Designing an antibody Fv against an IstB-like ATP-binding domain-containing protein

The target is the IstB-like ATP-binding domain-containing protein of Escherichia coli.

Target sequence: MMNHLYEQLTALKLTGFRDALKKQLAQPGTYQELGFEERLSLLTAEELTCRENRKAERLIKHARFRLNAELSKLDYRNNRGLDRALIRSLSQSRFT

Starting heavy and light chains, each numbered sequentially: VH: EVQLQQSGTVLARPGTSVKMSCKASGYNIENFSIHWVKQRPGQGLEWIGSILYKINLLNYKQKFKGKAKLTAVTSASTAYMEVNSLTNEDSAVYYCTRRKGDKGFAYWGQGTLVTVSA VL: DIQMTQTTSSLSASLGDRVTIGCRASQDIYNNLNWYQQKPDGAVRLLIYYASNLQSGVPSRFSGSGSGTHFSLTISNLEQEDIGTYFCHQHSLFIGTFGSGTKLEIK

Computed backbone of the complex, before any changes:
């Protein structure tokens, strides 16, 4: 019965809610004086927090991907043009 | 034991604000909601709103949105309600209260009397 | 919002009487109805939860009944300490509504 509920929560993509529910049920002493509304509100808040964390992680990955792409372009330029320009600049200061 | 201790009587002028407190003892308020209730002289009880302050989840009766502001400070075990733009209609006793499980409001503060006069 | 109606605003009765206070909800609230007593000094206490369950420490002469939209609080063998105002309260997620109250006086 609880396994079926956890499967339903997973299928609904409420994994933060599911994991928070498991924690509450494992700690009945902590939650025994809370009413249903408080317990439910804490579960939904955890799901929202999990969604914001996943969103932030995707945005960080996207920013890192863009940064790595720009660094790859810079590394390509350093191997072909920028490195030659730097070497040429250093060589000119030595000969002059 | 669970106790809710409210701040004392306030005499205020119209157009000002009042901030009252509800100090909890006998439990950790972090995971609980605190509810606020208004009672004008000779009138019934009127629910204002609630705060579950661990997650700053606020619920207000529509007529009190923008009028009342609920906050809480966990380290002080204290919930607060601020009522702004005071008028004579805000003269009332204000209670804080907490549920016991699903049984309804089992714990009540003693009330804070607010009197608004020119 | 759910409206809670207590049509009797005040009620006078004699010691030892059996009194009944009514409360009506504007929609089906099942058994999600509580009763509160407010003493003349302003102190409020929970009497009945889930329509018919007696709160700990409340005398057994108090009882609640009803479901759906019609509810009642009964006080048997009325005592002097029962003077006060009685409120029904509909419990719902985040938003609850009090009835207007019924003031009980002893003749």
């Amino acid at each position: 019965m609880m396994n079926h509920l956890y499967e339903q929560l997973t299928a609904l993509k409420l994994t933060g809610f599911r994991d928070a529910l498991k924690k509450q049920l494992a700690q009945p002493g902590t939650y025994q004086e809370l009413g249903f509304e408080e317990r439910l509100s804490l579960l939904t808040a955890e799901e929202l927090t999990c969604r914001e964390n996943r969103k932030a992680e995707r945005l960080i990955k996207h920013a890192r991907f863009r940064l790595n792409a720009e660094l790859s372009k810079l590394d390509y330029r350093n191997n072909r043009g920028l490195d030659r320009a730097l070497i040429r600049s250093l060589s000119q200061s030595r000969f002059t | 034991e669970v106790q809710l201790q409210q701040s004392g009587t306030v005499l205020a002028r119209p157009g000002t604000s009042v901030k009252m407190s509800c100090k909890a003892s006998g439990y950790n308020i972090e995971n609980f909601s605190i509810h606020w209730v208004k009672q004008r002289p000779g009138q019934g009880l009127e629910w204002i709103g609630s705060i579950l302050y661990k997650i700053n989840l606020l619920n207000y009766k529509q007529k009190f949105k923008g009028k009342a502001k609920l906050t809480a400070v966990t380290s002080a075990s204290t919930a607060y309600m601020e009522v702004n733009s005071l008028t004579n209609e805000d003269s009332a006793v204000y209670y804080c209260t907490r549920r016991k499980g699903d049984k309804g409001f089992a714990y009540w503060g003693q009330g804070t009397l607010v009197t608004v006069s020119a | 919002d759910i409206q809670m109606t207590q049509t009797t605003s005040s009620l006078s009765a004699s010691l030892g009487d059996r009194v009944t206070i009514g409360c009506r909800a504007s929609q089906d609230i099942y058994n999600n109805l509580n009763w509160y007593q407010q003493k003349p000094d302003g102190a409020v206490r929970l009497l009945i939860y889930y329509a018919s369950n007696l709160q700990s420490g409340v005398p057994s002469r108090f009882s609640g009944s009803g479901s759906g939209t019609h509810f009642s609080l009964t006080i048997s063998n009325l005592e002097q300490e029962d003077i006060g105002t009685y409120f029904c309260h509909q419990h719902s997620l985040f938003i609850g509504t009090f009835g207007s109250g019924t003031k009980l006086e002893i003749k």

All structures and binding effects below are computed predictions, not experimental findings.

1. Relative to the starting design, is heavy D102G predicted to bind more tightly or more loosely? Prediction: More loosely. The swap removes a negative charge from CDR-H3 and leaves a more flexible backbone. Neither design settles into a reliable position on the target, so contacts cannot explain the loss. The starting design remains the template, the best so far, on which each next swap is made.

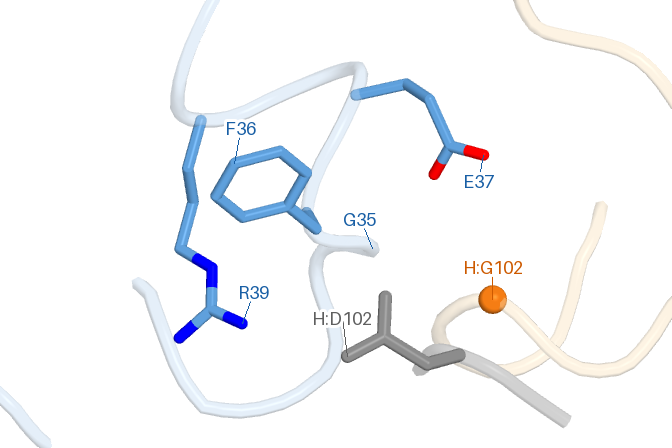
Heavy D102G with target G35, F36, E37 and R39, showing the old side chain in gray, the new in orange and target residues in blue. Only one of the repeated predictions is pictured each time, with dashes for its possible hydrogen bonds; the text follows the consensus of the predictions, so the two can differ.

2. How does heavy L57M stack up against the template on modelled binding? Prediction: Roughly level. One hydrophobic side chain replaces another of similar size in CDR-H2. The placement on the target is uncertain with either, and the template keeps its leucine.

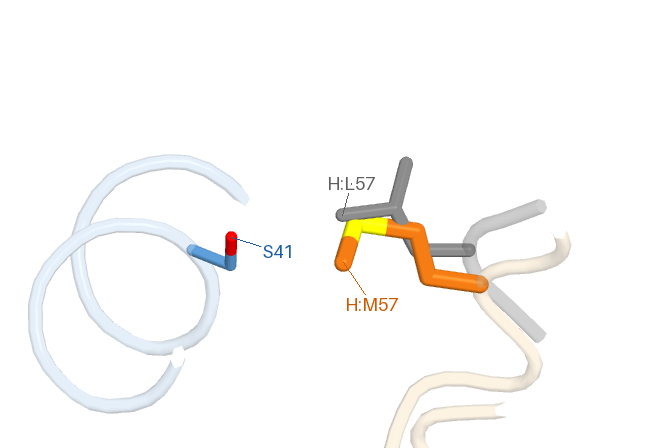
Heavy L57M with target S41.

3. With light F94V, is computed binding tightened or loosened? Prediction: Seemingly neither. An aromatic ring in CDR-L3 gives way to a small branched side chain. With no trustworthy complex before or after, this says little about whether the ring could be useful, and the phenylalanine stays.

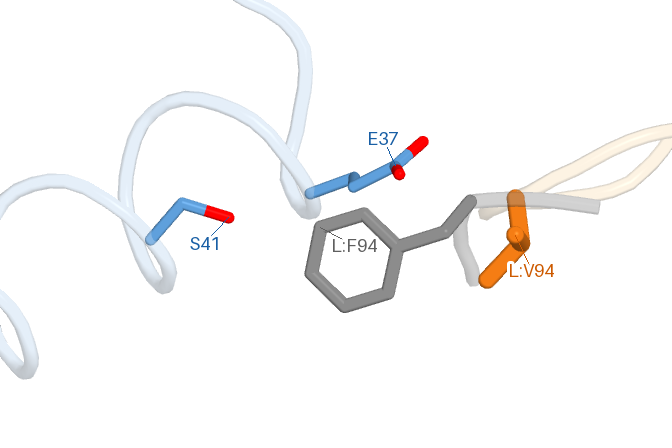
Light F94V with target E37 and S41.

4. Is heavy S33N expected to be a tighter or a looser binder than the template? Prediction: Neither; it about matches the template. Serine and asparagine can both form hydrogen bonds from this CDR-H1 position, but neither yields a binding mode firm enough to identify a partner. The swap is dropped.

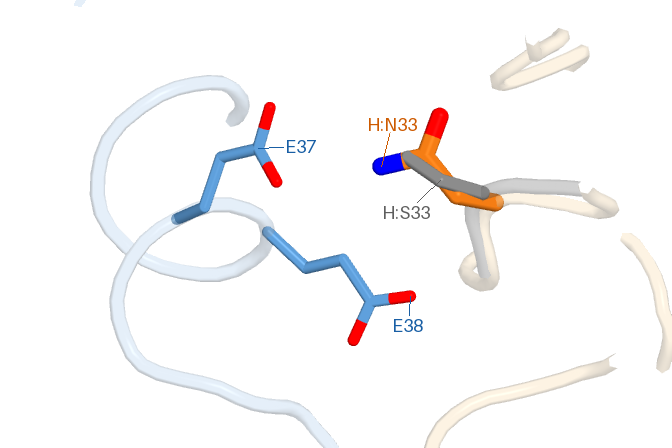
Heavy S33N with target E37 and E38.

5. Where does heavy D102W stand against the template on predicted binding? Prediction: Behind it. The complex is again too uncertain to read. Since both the smallest and the largest residue do worse here, the aspartate may offer something other than size, perhaps its charge or its ability to accept hydrogen bonds. It is retained.

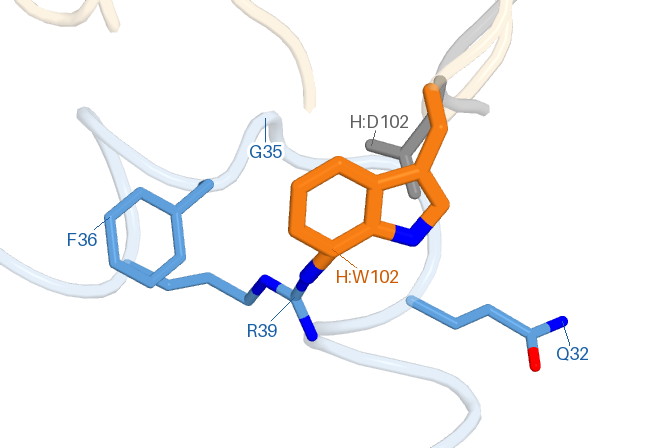
Heavy D102W with target Q32, G35, F36 and R39, the old binder laid onto the new pose.

6. Does light G96S tighten or loosen modelled binding? Prediction: It tightens it greatly, by the look of it. The Fv now adopts a credible position on the target, yet the new serine makes no consistent contact there. The benefit is probably indirect: serine allows fewer backbone conformations than glycine and may hold CDR-L3 in a shape that suits the target. This design becomes the template.

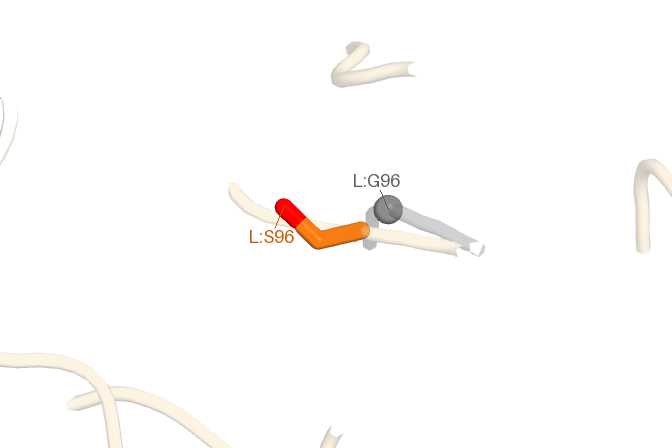
Light G96S, with the old binder laid onto the new pose and no target residue near enough to draw.

7. Relative to this template, is heavy R98K a tighter or a looser binder in the model? Prediction: Looser. Both residues form a salt bridge from CDR-H3 to E33, in a target loop, but the surroundings shift. Heavy K100 stops lying against target E33, and light H91 against target E37. Heavy L52 and I55 take over from heavy N31 at target L42. Positive charge alone appears insufficient, and arginine's longer reach and broader charged group may position the Fv better. The arginine stays.

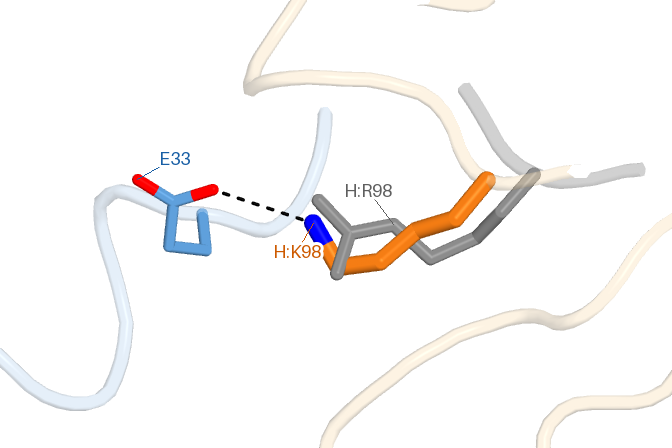
Heavy R98K with target E33.

8. How does heavy G101W compare with the template on computed binding? Prediction: Ahead of it. The glycine in CDR-H3 offers only a hydrogen bond between its backbone and that of target E33. Tryptophan preserves that bond and rests against target Q32 and E33, while heavy Y107 also closes in on E33. Heavy N31 loses touch with target L34, light F94 leaves target S41, and the backbone bond from light L93 to target E37 disappears. Fuller coverage of the target loop seems to outweigh these losses, and the tryptophan joins the template.

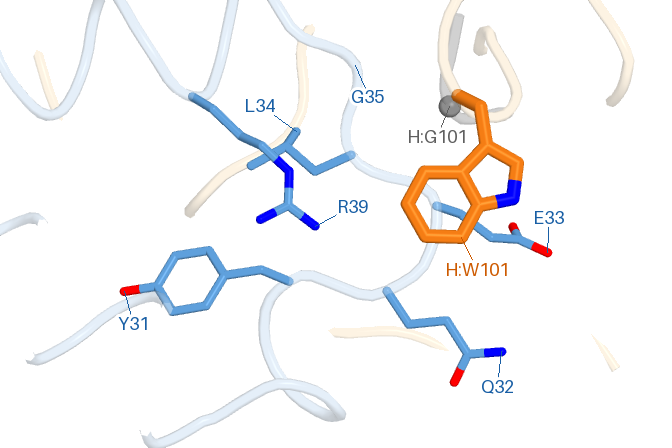
Heavy G101W with target Y31, Q32, E33, L34, G35 and R39.

9. With heavy S33T, is predicted binding tightened or loosened? Prediction: Tightened, it appears. The serine touches and hydrogen-bonds to E38, on a target helix. Threonine does both as well, and the backbone bond from light L93 to target E37 returns. The extra methyl group may steady the hydroxyl and help seat the Fv against this helix. Asparagine brought no gain here, though it was tried before the complex had taken shape. The threonine is carried forward.

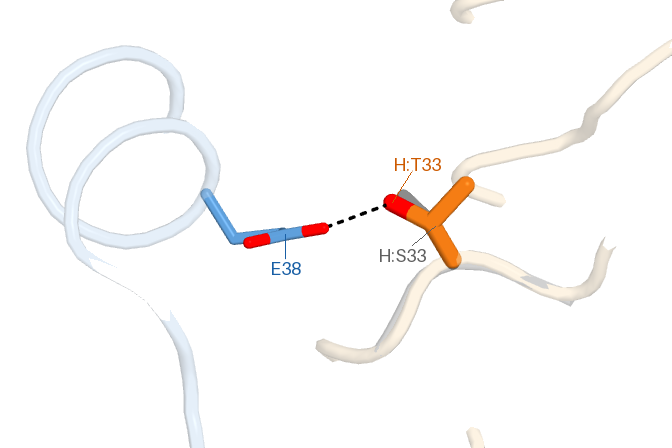
Heavy S33T with target E38.

10. Should light L93H be a tighter or a looser binder than the template, according to the model? Prediction: Much looser. The leucine in CDR-L3 bonds to target E37 through its backbone, which might suggest that its side chain is free to vary. With histidine, however, the Fv no longer has a dependable placement at all. The leucine may support the loop's shape, and it is kept.

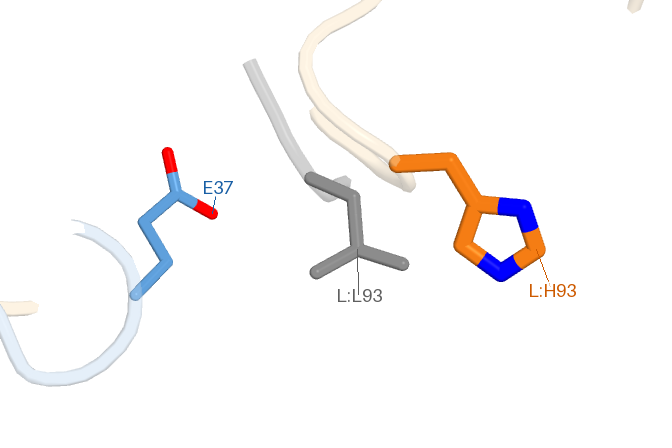
Light L93H with target E37, the variant laid onto the earlier design's pose.

11. How does light L93N measure up to the template on expected binding? Prediction: Far behind it. The backbone bond to target E37 survives, and heavy N31 regains target L34. However, close contact is lost between light H91 and target E37, light F94 and target E38, and heavy Y107 and target E33. Both polar replacements fare badly, which suggests that leucine's hydrophobic bulk helps arrange its neighbors. The template is unchanged.

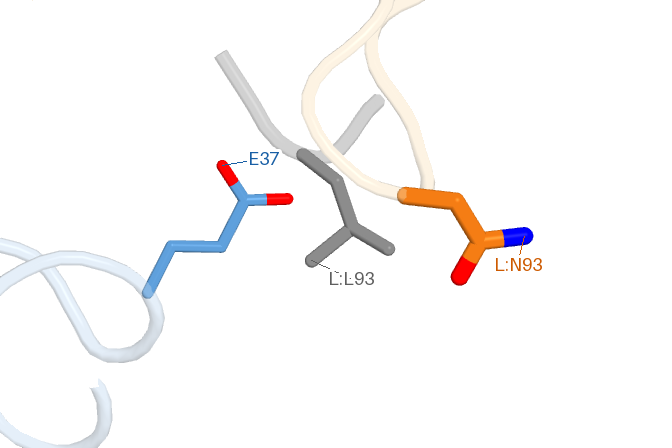
Light L93N with target E37.

12. Is modelled binding tightened or loosened by heavy K100Y? Prediction: Sharply loosened, by the look of it. The lysine in CDR-H3 lies along target E33 and forms a salt bridge with it. Tyrosine still touches the glutamate but has no charge to pair with it, and heavy Y107 loses both its hydrogen bond and its close fit to the same residue. The lysine probably helps organize the cluster around target E33, and it stays.

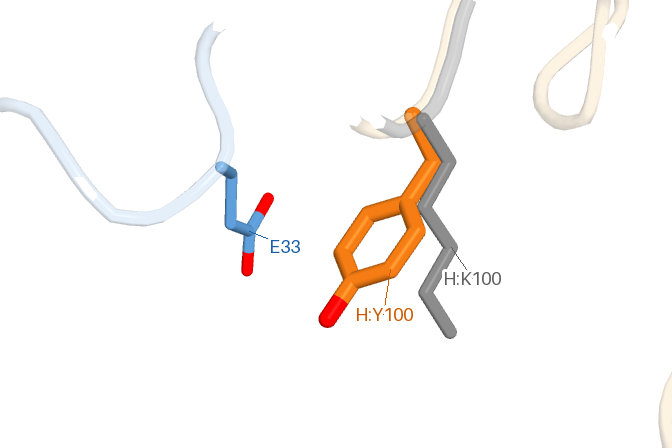
Heavy K100Y with target E33.

13. Against the template, is heavy N31M predicted to be a tighter or a looser binder? Prediction: Neither; the two are about equal. The asparagine in CDR-H1 rests against target L42. The longer, nonpolar methionine keeps that contact and also reaches target Y31, with no clear benefit. The position seems tolerant, and the swap is not adopted.

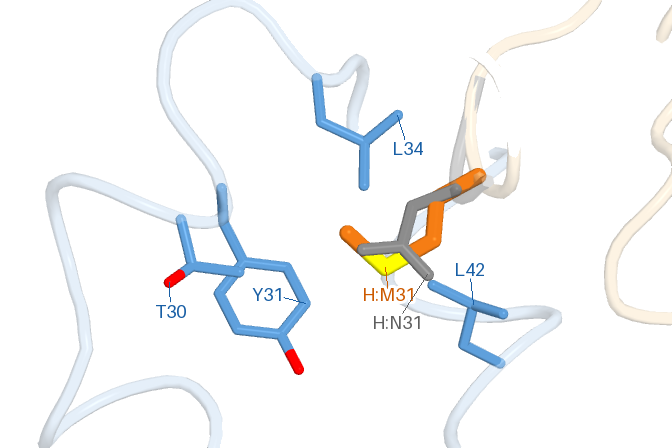
Heavy N31M with target T30, Y31, L34 and L42.

14. How does heavy Y107D stack up against the template on computed binding? Prediction: Far behind it. The tyrosine, at the end of CDR-H3, sits against target E33 and hydrogen-bonds to it. With aspartate, the model cannot place the Fv with any assurance. Losing the ring and hydroxyl while bringing a negative charge near a glutamate is a plausible cause, though one swap cannot separate these effects. The tyrosine is retained.

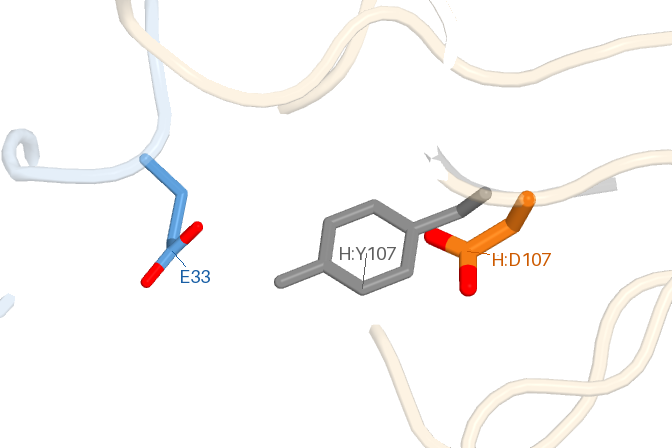
Heavy Y107D with target E33.

15. With heavy F32H, is expected binding tightened or loosened? Prediction: Seemingly neither. The phenylalanine in CDR-H1 leans on target E33 and L34. Histidine keeps both contacts and adds a hydrogen bond to the backbone of target Q32. Either ring appears to serve, perhaps because the new bond only repays the cost of taking a polar group out of water. The template stands.

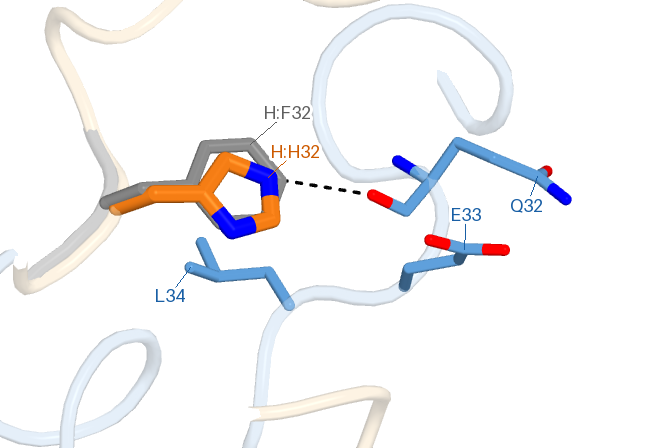
Heavy F32H with target Q32, E33 and L34.

The best design overall is design 9, which carries light G96S, heavy G101W and heavy S33T. It is predicted to bind far better than the start, with moderate confidence in its modelled interface.

Final sequences: VH: EVQLQQSGTVLARPGTSVKMSCKASGYNIENFTIHWVKQRPGQGLEWIGSILYKINLLNYKQKFKGKAKLTAVTSASTAYMEVNSLTNEDSAVYYCTRRKWDKGFAYWGQGTLVTVSA VL: DIQMTQTTSSLSASLGDRVTIGCRASQDIYNNLNWYQQKPDGAVRLLIYYASNLQSGVPSRFSGSGSGTHFSLTISNLEQEDIGTYFCHQHSLFISTFGSGTKLEIK

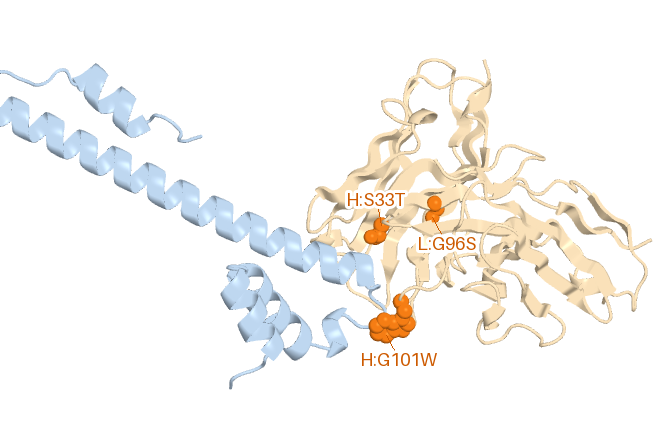
The final complex, with the target in pale blue, the binder in pale orange and side chains that differ from the start as orange spheres.

The predictions favor a binder built around three target glutamates. Target E33 draws salt bridges from heavy R98 and K100, a hydrogen bond from heavy Y107, and a backbone bond from heavy W101. The preferred side chains are arginine at 98, lysine at 100, tyrosine at 107 and a large ring at 101, with either phenylalanine or histidine alongside at heavy 32. Target E37 pairs with heavy R99 and takes hydrogen bonds from light H91 and the backbones of light L93 and F94. Target E38 is best served, among the residues tried, by threonine at heavy 33.

Around this core, heavy D102 hydrogen-bonds to the backbone of target F36, which may be why aspartate is preferred there. Heavy N31, L52, K54 and I55 line the target helix from E38 to A45, though of these only N31 was varied. CDR-L3 does best with leucine at light 93 and serine at light 96, apparently for the sake of its shape.

The models argue against removing positive charge or adding negative charge near target E33, shortening heavy R98 to lysine, putting glycine or tryptophan at heavy 102, and placing polar residues at light 93. Extra contacts from heavy 31 or 32 bring no clear predicted gain.